# Mutating a nanobody against barstar

The target was barstar (barnase inhibitor) from Kribbella, possibly a single domain of the protein.

Target sequence: MSFLNLPPDWSESPLSDTTLAADVVDLCVSAGDRRLGLFKAIFCDQEDRFRGGVDISLRDRHGQLHLTDCRTVLEPLVAALSDHPDLGVLLALGRPGPESWPAVDNQWAELSADICNEAGVRLLAFYVASADHIRRVEAPVNV

Starting nanobody, numbered sequentially rather than by an antibody scheme: EVQLVESGGGLVQAGGSLRLSCVASGIIVSLSSIAWYRQPPGNERDWVATILLGIIEYADSVKGRFTVSRDNAKNTLYLQMNSLEPEDTATYYCWDKFDDIWGQGTLVTVSS

Backbone model:
């Protein structure tokens, strides 16, 4: 992963800029991460500027994108934000498979939004990084 | 801008102790995956320890002798090194995995 291809001061620009956010996800979720599975969290301040990030490998889950794994990986992330109520999070799912996989992508995005809402954590966006594509998953519709 | 600055290196006799500091700016240490690496003279960088969301992992060669801690108010990561051996002689670096940023390093020399 290398941020050398971004402007030098990219971290001072808001991640609500969807072009910047997609570029950051594309650079920080490698081809290997997408092949093996990775859940990535990018923490941002009240102005949506980058303030940190973590990676959680999904390969220890036998390469499967099971929905219970979404809660398991998110619980430590939202707990870490309990001391930082002014921060939000941008989430990215690096996965194998097709560029659009609604059964996985929508379920992970919806559960992620629910978990963040339960914890009082602002979810800025949810992205999917597949082999050759970065896609922002639209906000879930209430059921 | 993200910066990491290591300090606390020096010369110490075998069996001694040192505490290294890694002061961060532009990121929040408690929300980051940060690692200590070391580079012995003439060798490649070796992983020492990683902290991720309060969970700390150590290389087998330092387990039980080295301890990672942090001071969130100072945005600083520490490496407490006890029972130092000559094989611990190296330049020690902290590394932010997410943005691939390294500090400049701090030299630790352990004399026999």
């Amino acid at each position: 992963m290398s941020f050398l291809n971004l402007p030098p001061d990219w971290s001072e620009s808001p991640l609500s800029d969807t072009t910047l956010a997609a570029d950051v996800v594309d650079l920080c979720v490698s081809a290997g991460d997408r092949r093996l599975g990775l859940f990535k969290a990018i923490f941002c301040d009240q102005e949506d500027r980058f303030r940190g990030g973590v990676d959680i490998s999904l390969r220890d889950r036998h390469g499967q994108l099971h929905l219970t794994d979404c809660r398991t990986v998110l619980e430590p992330l939202v707990a870490a934000l309990s001391d930082h109520p002014d921060l939000g999070v941008l989430l990215a799912l690096g996965r194998p498979g097709p560029e659009s996989w609604p059964a996985v992508d929508n379920q992970w995005a919806e559960l992620s939004a629910d978990i963040c809402n339960e914890a009082g954590v602002r979810l800025l966006a949810f992205y999917v990084a597949s082999a050759d594509h970065i896609r922002r998953v639209e906000a879930p519709v209430n059921v | 801008e993200v910066q990491l600055v290591e300090s606390g290196g020096g010369l110490v006799q075998a069996g001694g102790s040192l505490r290294l500091s890694c002061v961060a700016s532009g990121i929040i240490v408690s929300l980051s995956s940060i690692a200590w690496y070391r580079q012995p003279p003439g060798n490649e960088r070796d992983w020492v320890a990683t902290i991720l969301l309060g969970i700390i992992e150590y290389a087998d060669s330092v387990k039980g002798r080295f301890t990672v801690s942090r001071d969130n108010a100072k945005n600083t990561l520490y490496l407490q090194m006890n029972s130092l051996e000559p094989e611990d002689t190296a330049t020690y670096y902290c590394w932010d995995k997410f943005d691939d940023i390294w500090g400049q390093g701090t030299l630790v020399t352990v004399s026999s």

All structures and binding outcomes here are predictions drawn from modeled interfaces, not measurements.

## Round 1: Phe98→Tyr

After Phe98→Tyr in CDR3, the binder showed a predicted loss in affinity relative to the incumbent, the starting design. Phe98 had nestled among the target's Cys28, Lys40, Ile42, Phe50 and Gly53, whereas the mutant could not be placed with confidence. Tyrosine adds only a hydroxyl, which may have lacked room or a hydrogen-bonding partner in this largely nonpolar site. Phenylalanine stayed.

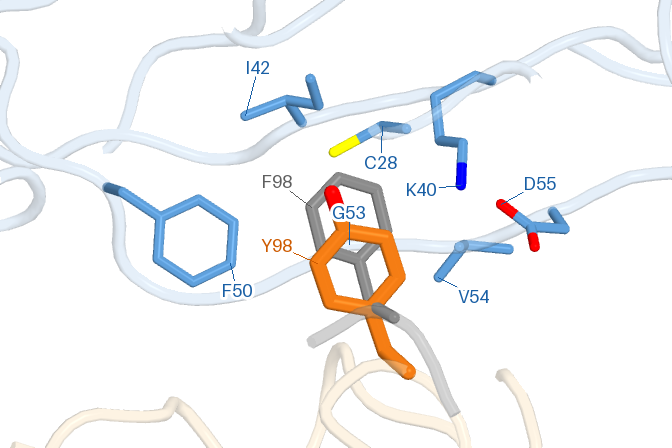
Phe98→Tyr near target Cys28, Lys40, Ile42 and Phe50, with the old side chain gray, the new one orange and target residues blue. The close-ups each come from a single predicted structure, whose polar contacts are dashed; some don't hold up in repeat predictions, and the text doesn't count them.

## Round 2: Leu31→Thr

For the Leu31→Thr variant, predicted affinity declined. This CDR1 leucine had rested against the target's Phe43, Ala80, Leu81 and His84. No reliable pose emerged for threonine, which is shorter and more polar and probably could not fill that hydrophobic patch. Leucine was retained.

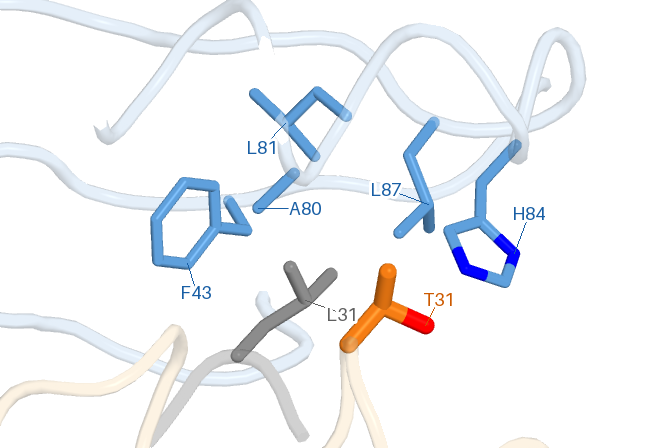
Leu31→Thr beside target Phe43, Ala80, Leu81 and His84.

## Round 3: Ser32→Thr

With Ser32→Thr in CDR1, the binder was predicted to hold the target less tightly. Serine had only grazed the target strand from Gly52 to Val54, and the mutant's placement was uncertain. Such faint contacts did not explain the decline, and the mutation was dropped.

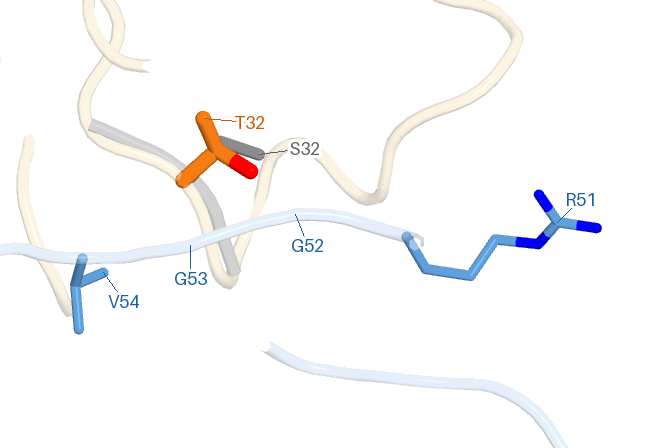
Ser32→Thr alongside target Arg51, Gly52, Gly53 and Val54.

## Round 4: Ser30→Thr, Ser32→Asn and Asp99→Tyr

The takeaway for Ser30→Thr, Ser32→Asn and Asp99→Tyr was that predicted binding deteriorated. In CDR1, Ser30 had hydrogen-bonded to target His84 and Ser32 had skimmed the strand, while Asp99 in CDR3 had brushed target Phe50. All three replacements were bulkier, but with simultaneous changes and no trustworthy pose, none could be singled out. The starting design remained the incumbent.

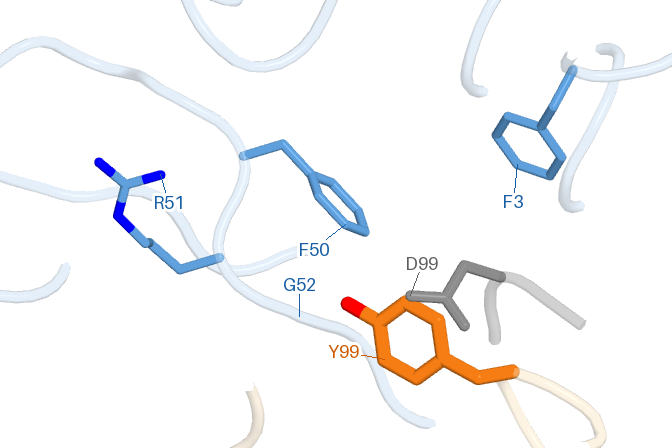
Asp99→Tyr near target Phe3, Phe50, Arg51 and Gly52.

## Round 5: Asp99→Thr

When Asp99→Thr was modeled, the complex was greatly stabilized. Threonine packed against target Phe50, which aspartate had hardly reached. Burying a carboxylate beside an aromatic ring is costly, so a small, neutral side chain with a methyl group plausibly suited the spot better.

The effect also spread: binder Leu31 gained a backbone hydrogen bond with target Gly53, and binder Lys97 formed a salt bridge with target Asp55. This variant became the incumbent.

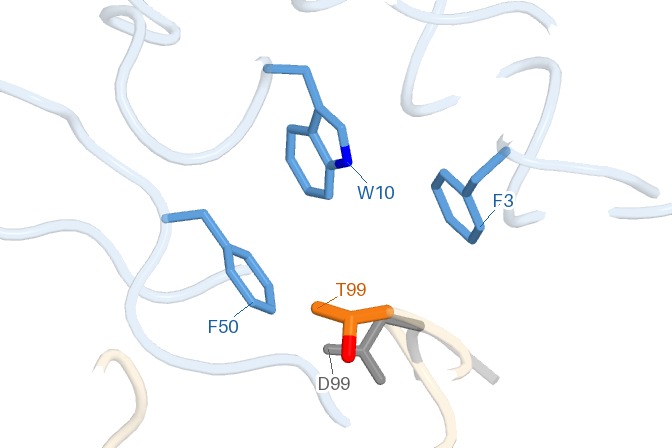
Asp99→Thr with target Phe3, Trp10 and Phe50.

## Round 6: Ile28→Gln

The Ile28→Gln variant in CDR1 was predicted to perform far worse than the incumbent. The backbone hydrogen bond to target Arg51 survived, but the packing against that residue vanished. Nearby, binder Leu31 lost target Ala80 and Leu81 and met Leu87 instead. The branched, nonpolar isoleucine may have helped seat the whole loop in a way that flexible, polar glutamine could not. Ile28 was kept.

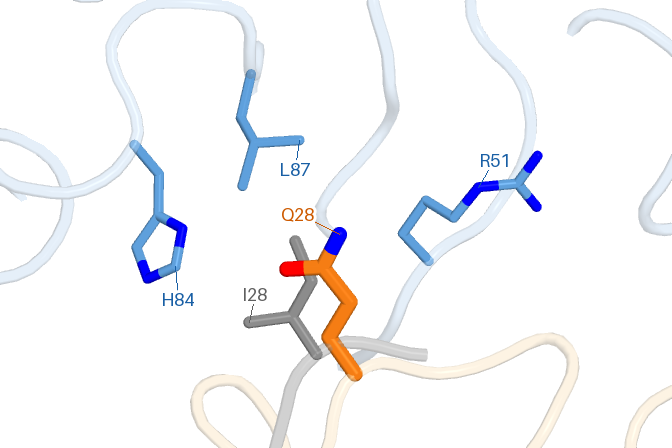
Ile28→Gln near target Arg51, His84 and Leu87.

## Round 7: Leu31→Ile, Ser32→Val and Ser33→Ala

After Leu31→Ile, Ser32→Val and Ser33→Ala in CDR1, predicted affinity was about level with the incumbent's. Ile31 kept target Phe43 and Leu81 but gave up Ala80, His84 and the backbone bond to Gly53. Val32 packed against target Gly52, and Ala33 made no lasting contact.

Elsewhere, binder Leu53 reached target Ala80 and binder Phe98 reached target Val54, while the contact of Leu52 with Val54 and the Lys97 salt bridge disappeared. Gains and losses seem to have canceled, and the incumbent stood.

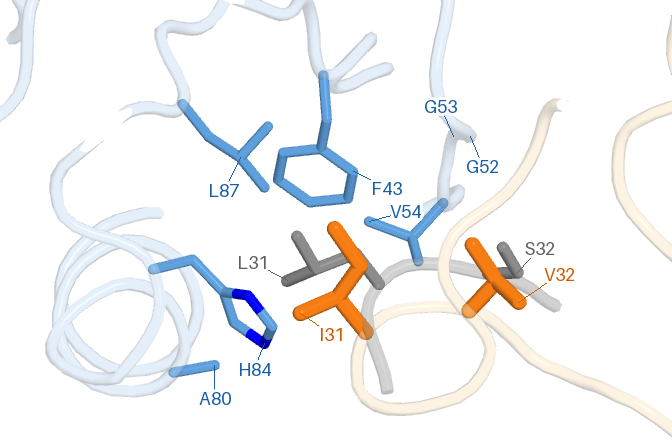
Leu31→Ile and Ser32→Val with target Phe43, Gly52, Gly53, Ala80 and His84.

## Round 8: Ser32→Gln, Lys97→Arg and Thr99→Tyr

For the variant combining Ser32→Gln, Lys97→Arg and Thr99→Tyr, computed affinity fell. Gln32 hydrogen-bonded to the backbone of target Gly53, and Arg97 preserved the salt bridge with target Asp55, but Tyr99 lay against target Gly52 instead of Phe50.

The binder shifted as a whole: its Ile27 left target Phe50 and Arg51, and its Ile28 lost the backbone bond to Arg51. Larger side chains may have pushed it out of register, although no single one could be blamed. None was carried forward.

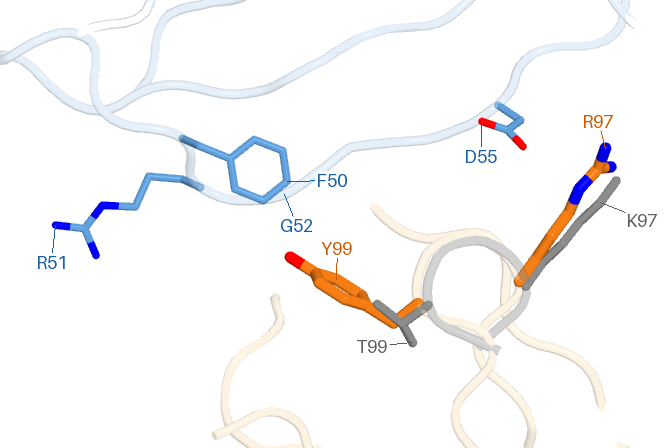
Thr99→Tyr and Lys97→Arg near target Phe50, Gly52 and Asp55, with the old binder laid onto the new pose.

## Round 9: Leu53→Tyr

With Leu53→Tyr in CDR2, the modeled binder appeared to bind about as tightly as the incumbent. The side chain traded target Val54 for Pro76 and Ala80, and binder Phe98 picked up Val54. Meanwhile, binder Ile27 lost target Phe50, and Leu31 lost its backbone bond to target Gly53. The ring apparently redistributed packing without net benefit, and it was not adopted.

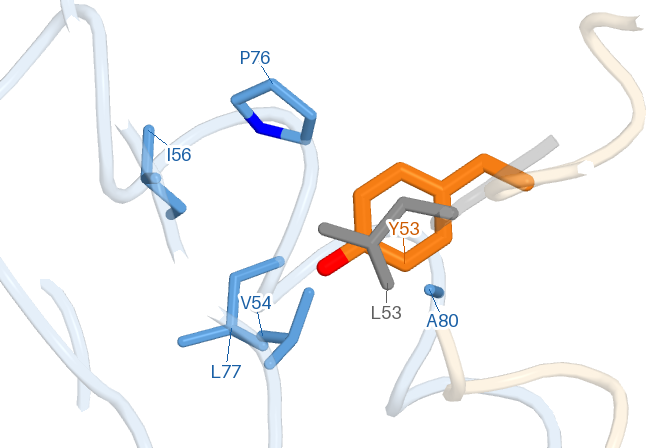
Leu53→Tyr among target Val54, Pro76, Leu77 and Ala80.

## Round 10: Leu52→Phe

The upshot of Leu52→Phe in CDR2 was that predicted binding held steady. Both side chains packed against target Val54, and the larger ring found no additional partner. Either hydrophobic shape seemed adequate, so leucine stayed.

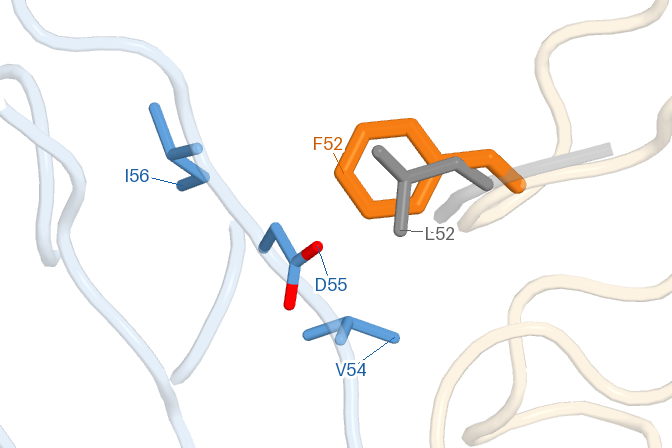
Leu52→Phe beside target Val54, Asp55 and Ile56.

## Round 11: Leu53→Ile

When Leu53→Ile was modeled, the complex was destabilized. Isoleucine retained target Val54 and added Ala80, so the contacts did not account for the result. Branching next to the backbone may have suited this CDR2 position poorly, a reminder that extra contact need not mean a better fit. The mutation was discarded.

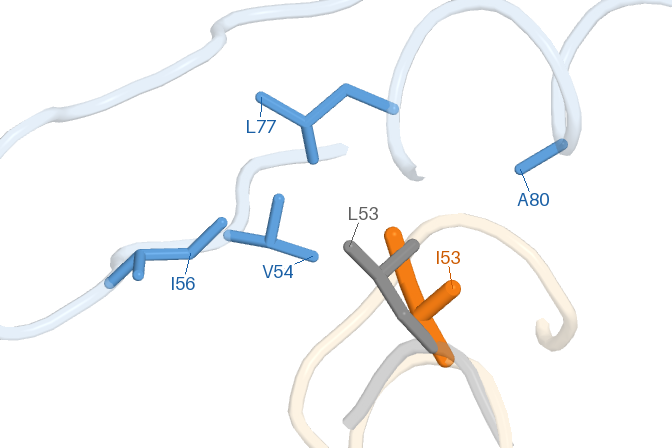
Leu53→Ile among target Val54, Ile56, Leu77 and Ala80.

## Round 12: Ile28→Leu, Leu31→Met and Ser32→Thr

The variant carrying Ile28→Leu, Leu31→Met and Ser32→Thr was predicted to perform worse than the incumbent. Leu28 kept its interactions with target Arg51 and added Leu87, Met31 exchanged target Ala80 for Leu87, and Thr32 hydrogen-bonded to the backbone of target Gly53. Little was visibly lost, leaving the cause unclear, and all three were set aside.

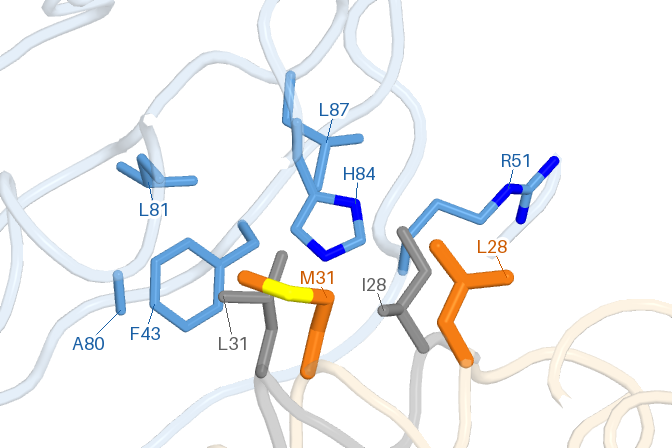
Leu31→Met and Ile28→Leu with target Phe43, Arg51, Ala80, His84 and Leu87.

## Round 13: Val29→Ile, Ser32→Thr and Ile55→Thr

After Val29→Ile, Ser32→Thr and Ile55→Thr, the binder showed near parity with the incumbent in predicted affinity. Neither position 29 in CDR1 nor position 55 in CDR2 touched the target consistently, before or after. Thr32 again bonded to the backbone of target Gly53, yet the combination brought no advantage. The incumbent was unchanged.

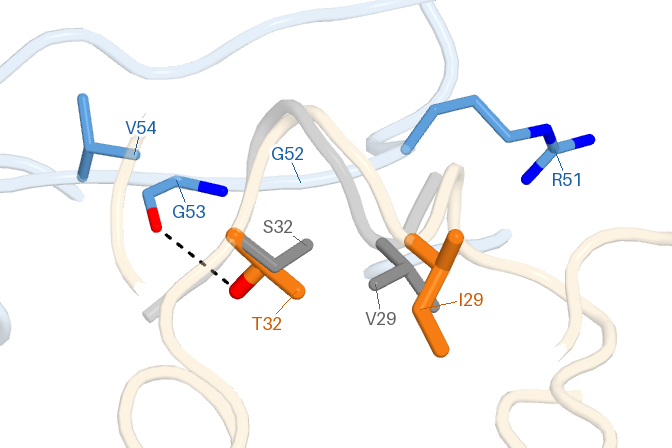
Ser32→Thr and Val29→Ile near target Arg51, Gly52, Gly53 and Val54.

## Round 14: Ser33→Pro, Leu53→Lys and Ile55→Lys

For the Ser33→Pro, Leu53→Lys and Ile55→Lys variant, predicted affinity improved. Pro33 skimmed target Gly53 and Val54 as serine had, Lys53 gave up Val54 and only brushed Ala80, and Lys55 made no steady contact.

New interactions arose elsewhere: the backbone of binder Glu1 bonded to target Ser11, framework Val2 packed against target Trp10, and Phe98 reached target Val54. In exchange, binder Ile27 lost target Phe50, and Leu31 lost target Leu81 and its bond to Gly53. Proline may have stiffened CDR1, or the lysines may have complemented an overall acidic target, but no mutation was tested alone. All three entered the new incumbent.

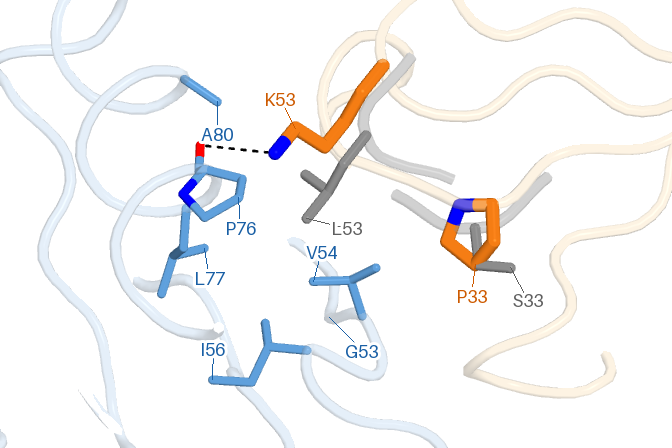
Leu53→Lys and Ser33→Pro with target Gly53, Val54, Leu77 and Ala80.

## Round 15: Gly26→Asp

With Gly26→Asp in CDR1, the binder was predicted to grip the target more tightly. Glycine had merely skirted target Phe50, Arg51 and Gly52. Aspartate formed a salt bridge with Arg51 and a hydrogen bond to target Ser11, which lost its bond to binder Glu1. Unlike the aspartate once at position 99, this one had evident partners for its charge, probably explaining the benefit. It was carried forward.

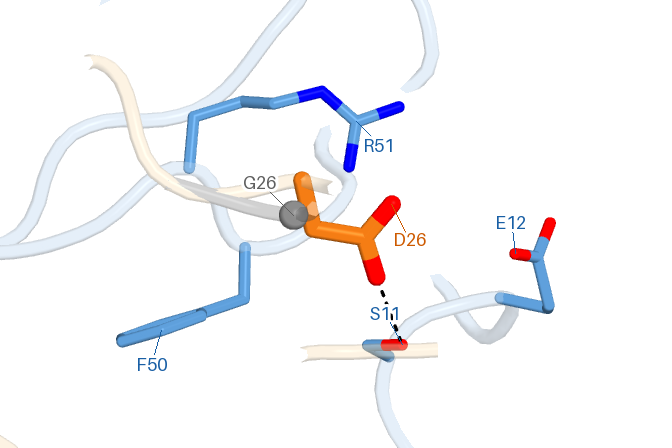
Gly26→Asp near target Ser11, Glu12, Phe50 and Arg51.

## Round 16: Asp26→Gly, Pro33→Ser and Thr99→Asp

The result of Asp26→Gly, Pro33→Ser and Thr99→Asp was that predicted binding deteriorated sharply. Gly26 made a backbone hydrogen bond to target Arg51 but forfeited the salt bridge and the Ser11 bond. Asp99 still touched target Phe50 but not Phe3, which threonine had by then reached, and Ser33 remained marginal. Binder Val2 also left target Trp10, and Ile28 stopped packing against target Arg51, despite a few new contacts elsewhere.

The decline agreed with the single mutations in rounds 5 and 15, though it did not isolate the role of Pro33. The incumbent was retained.

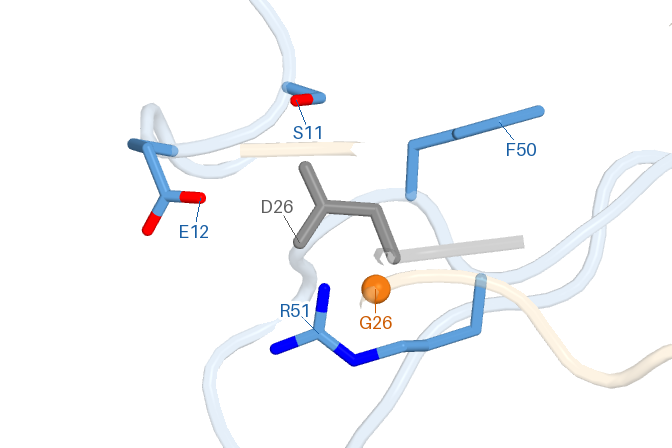
Asp26→Gly near target Ser11, Glu12, Phe50 and Arg51.

## The final design

The best design came from round 15 and carried Gly26→Asp, Ser33→Pro, Leu53→Lys, Ile55→Lys and Asp99→Thr. It was predicted to bind far better than the starting nanobody, with a confidently modeled interface.

Final sequence: EVQLVESGGGLVQAGGSLRLSCVASDIIVSLSPIAWYRQPPGNERDWVATILKGKIEYADSVKGRFTVSRDNAKNTLYLQMNSLEPEDTATYYCWDKFTDIWGQGTLVTVSS

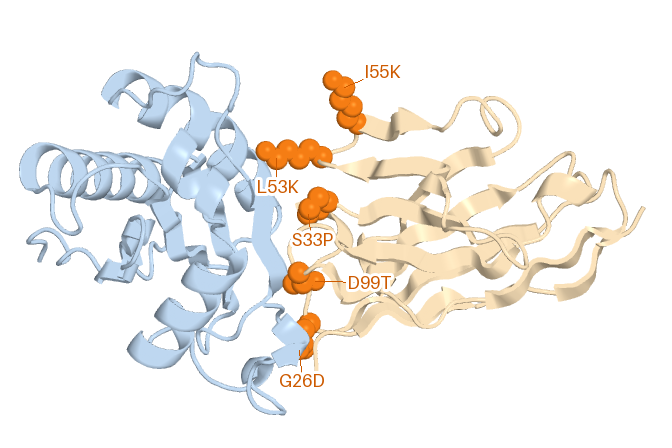
The final complex, with the target pale blue, the binder pale orange and side chains that differ from the start shown as orange spheres.

## What this target wants from a binder

The predictions favored a hydrophobic center built from CDR3 and CDR1. Binder position 98 preferred phenylalanine against target Cys28, Ile42 and Phe50, and position 99 did best with small, neutral threonine beside target Phe3 and Phe50. Position 31 favored a sizable aliphatic residue such as leucine against target Phe43 and His84. Position 28 favored isoleucine, which packed against target Arg51 and Leu87 while its backbone bonded to Arg51.

Around this center, the models rewarded aspartate at 26, paired with target Arg51 and Ser11. They also kept binder Ser30 bonded to target His84, binder Val2 against target Trp10, and a hydrophobic residue at 52 against target Val54. Pro33, Lys53 and Lys55 were supported only as a group.

The predictions argued against tyrosine at 98, aspartate at 99, threonine at 31, glutamine at 28 and isoleucine at 53. No variant that enlarged Ser32 came out ahead, even when it added a hydrogen bond.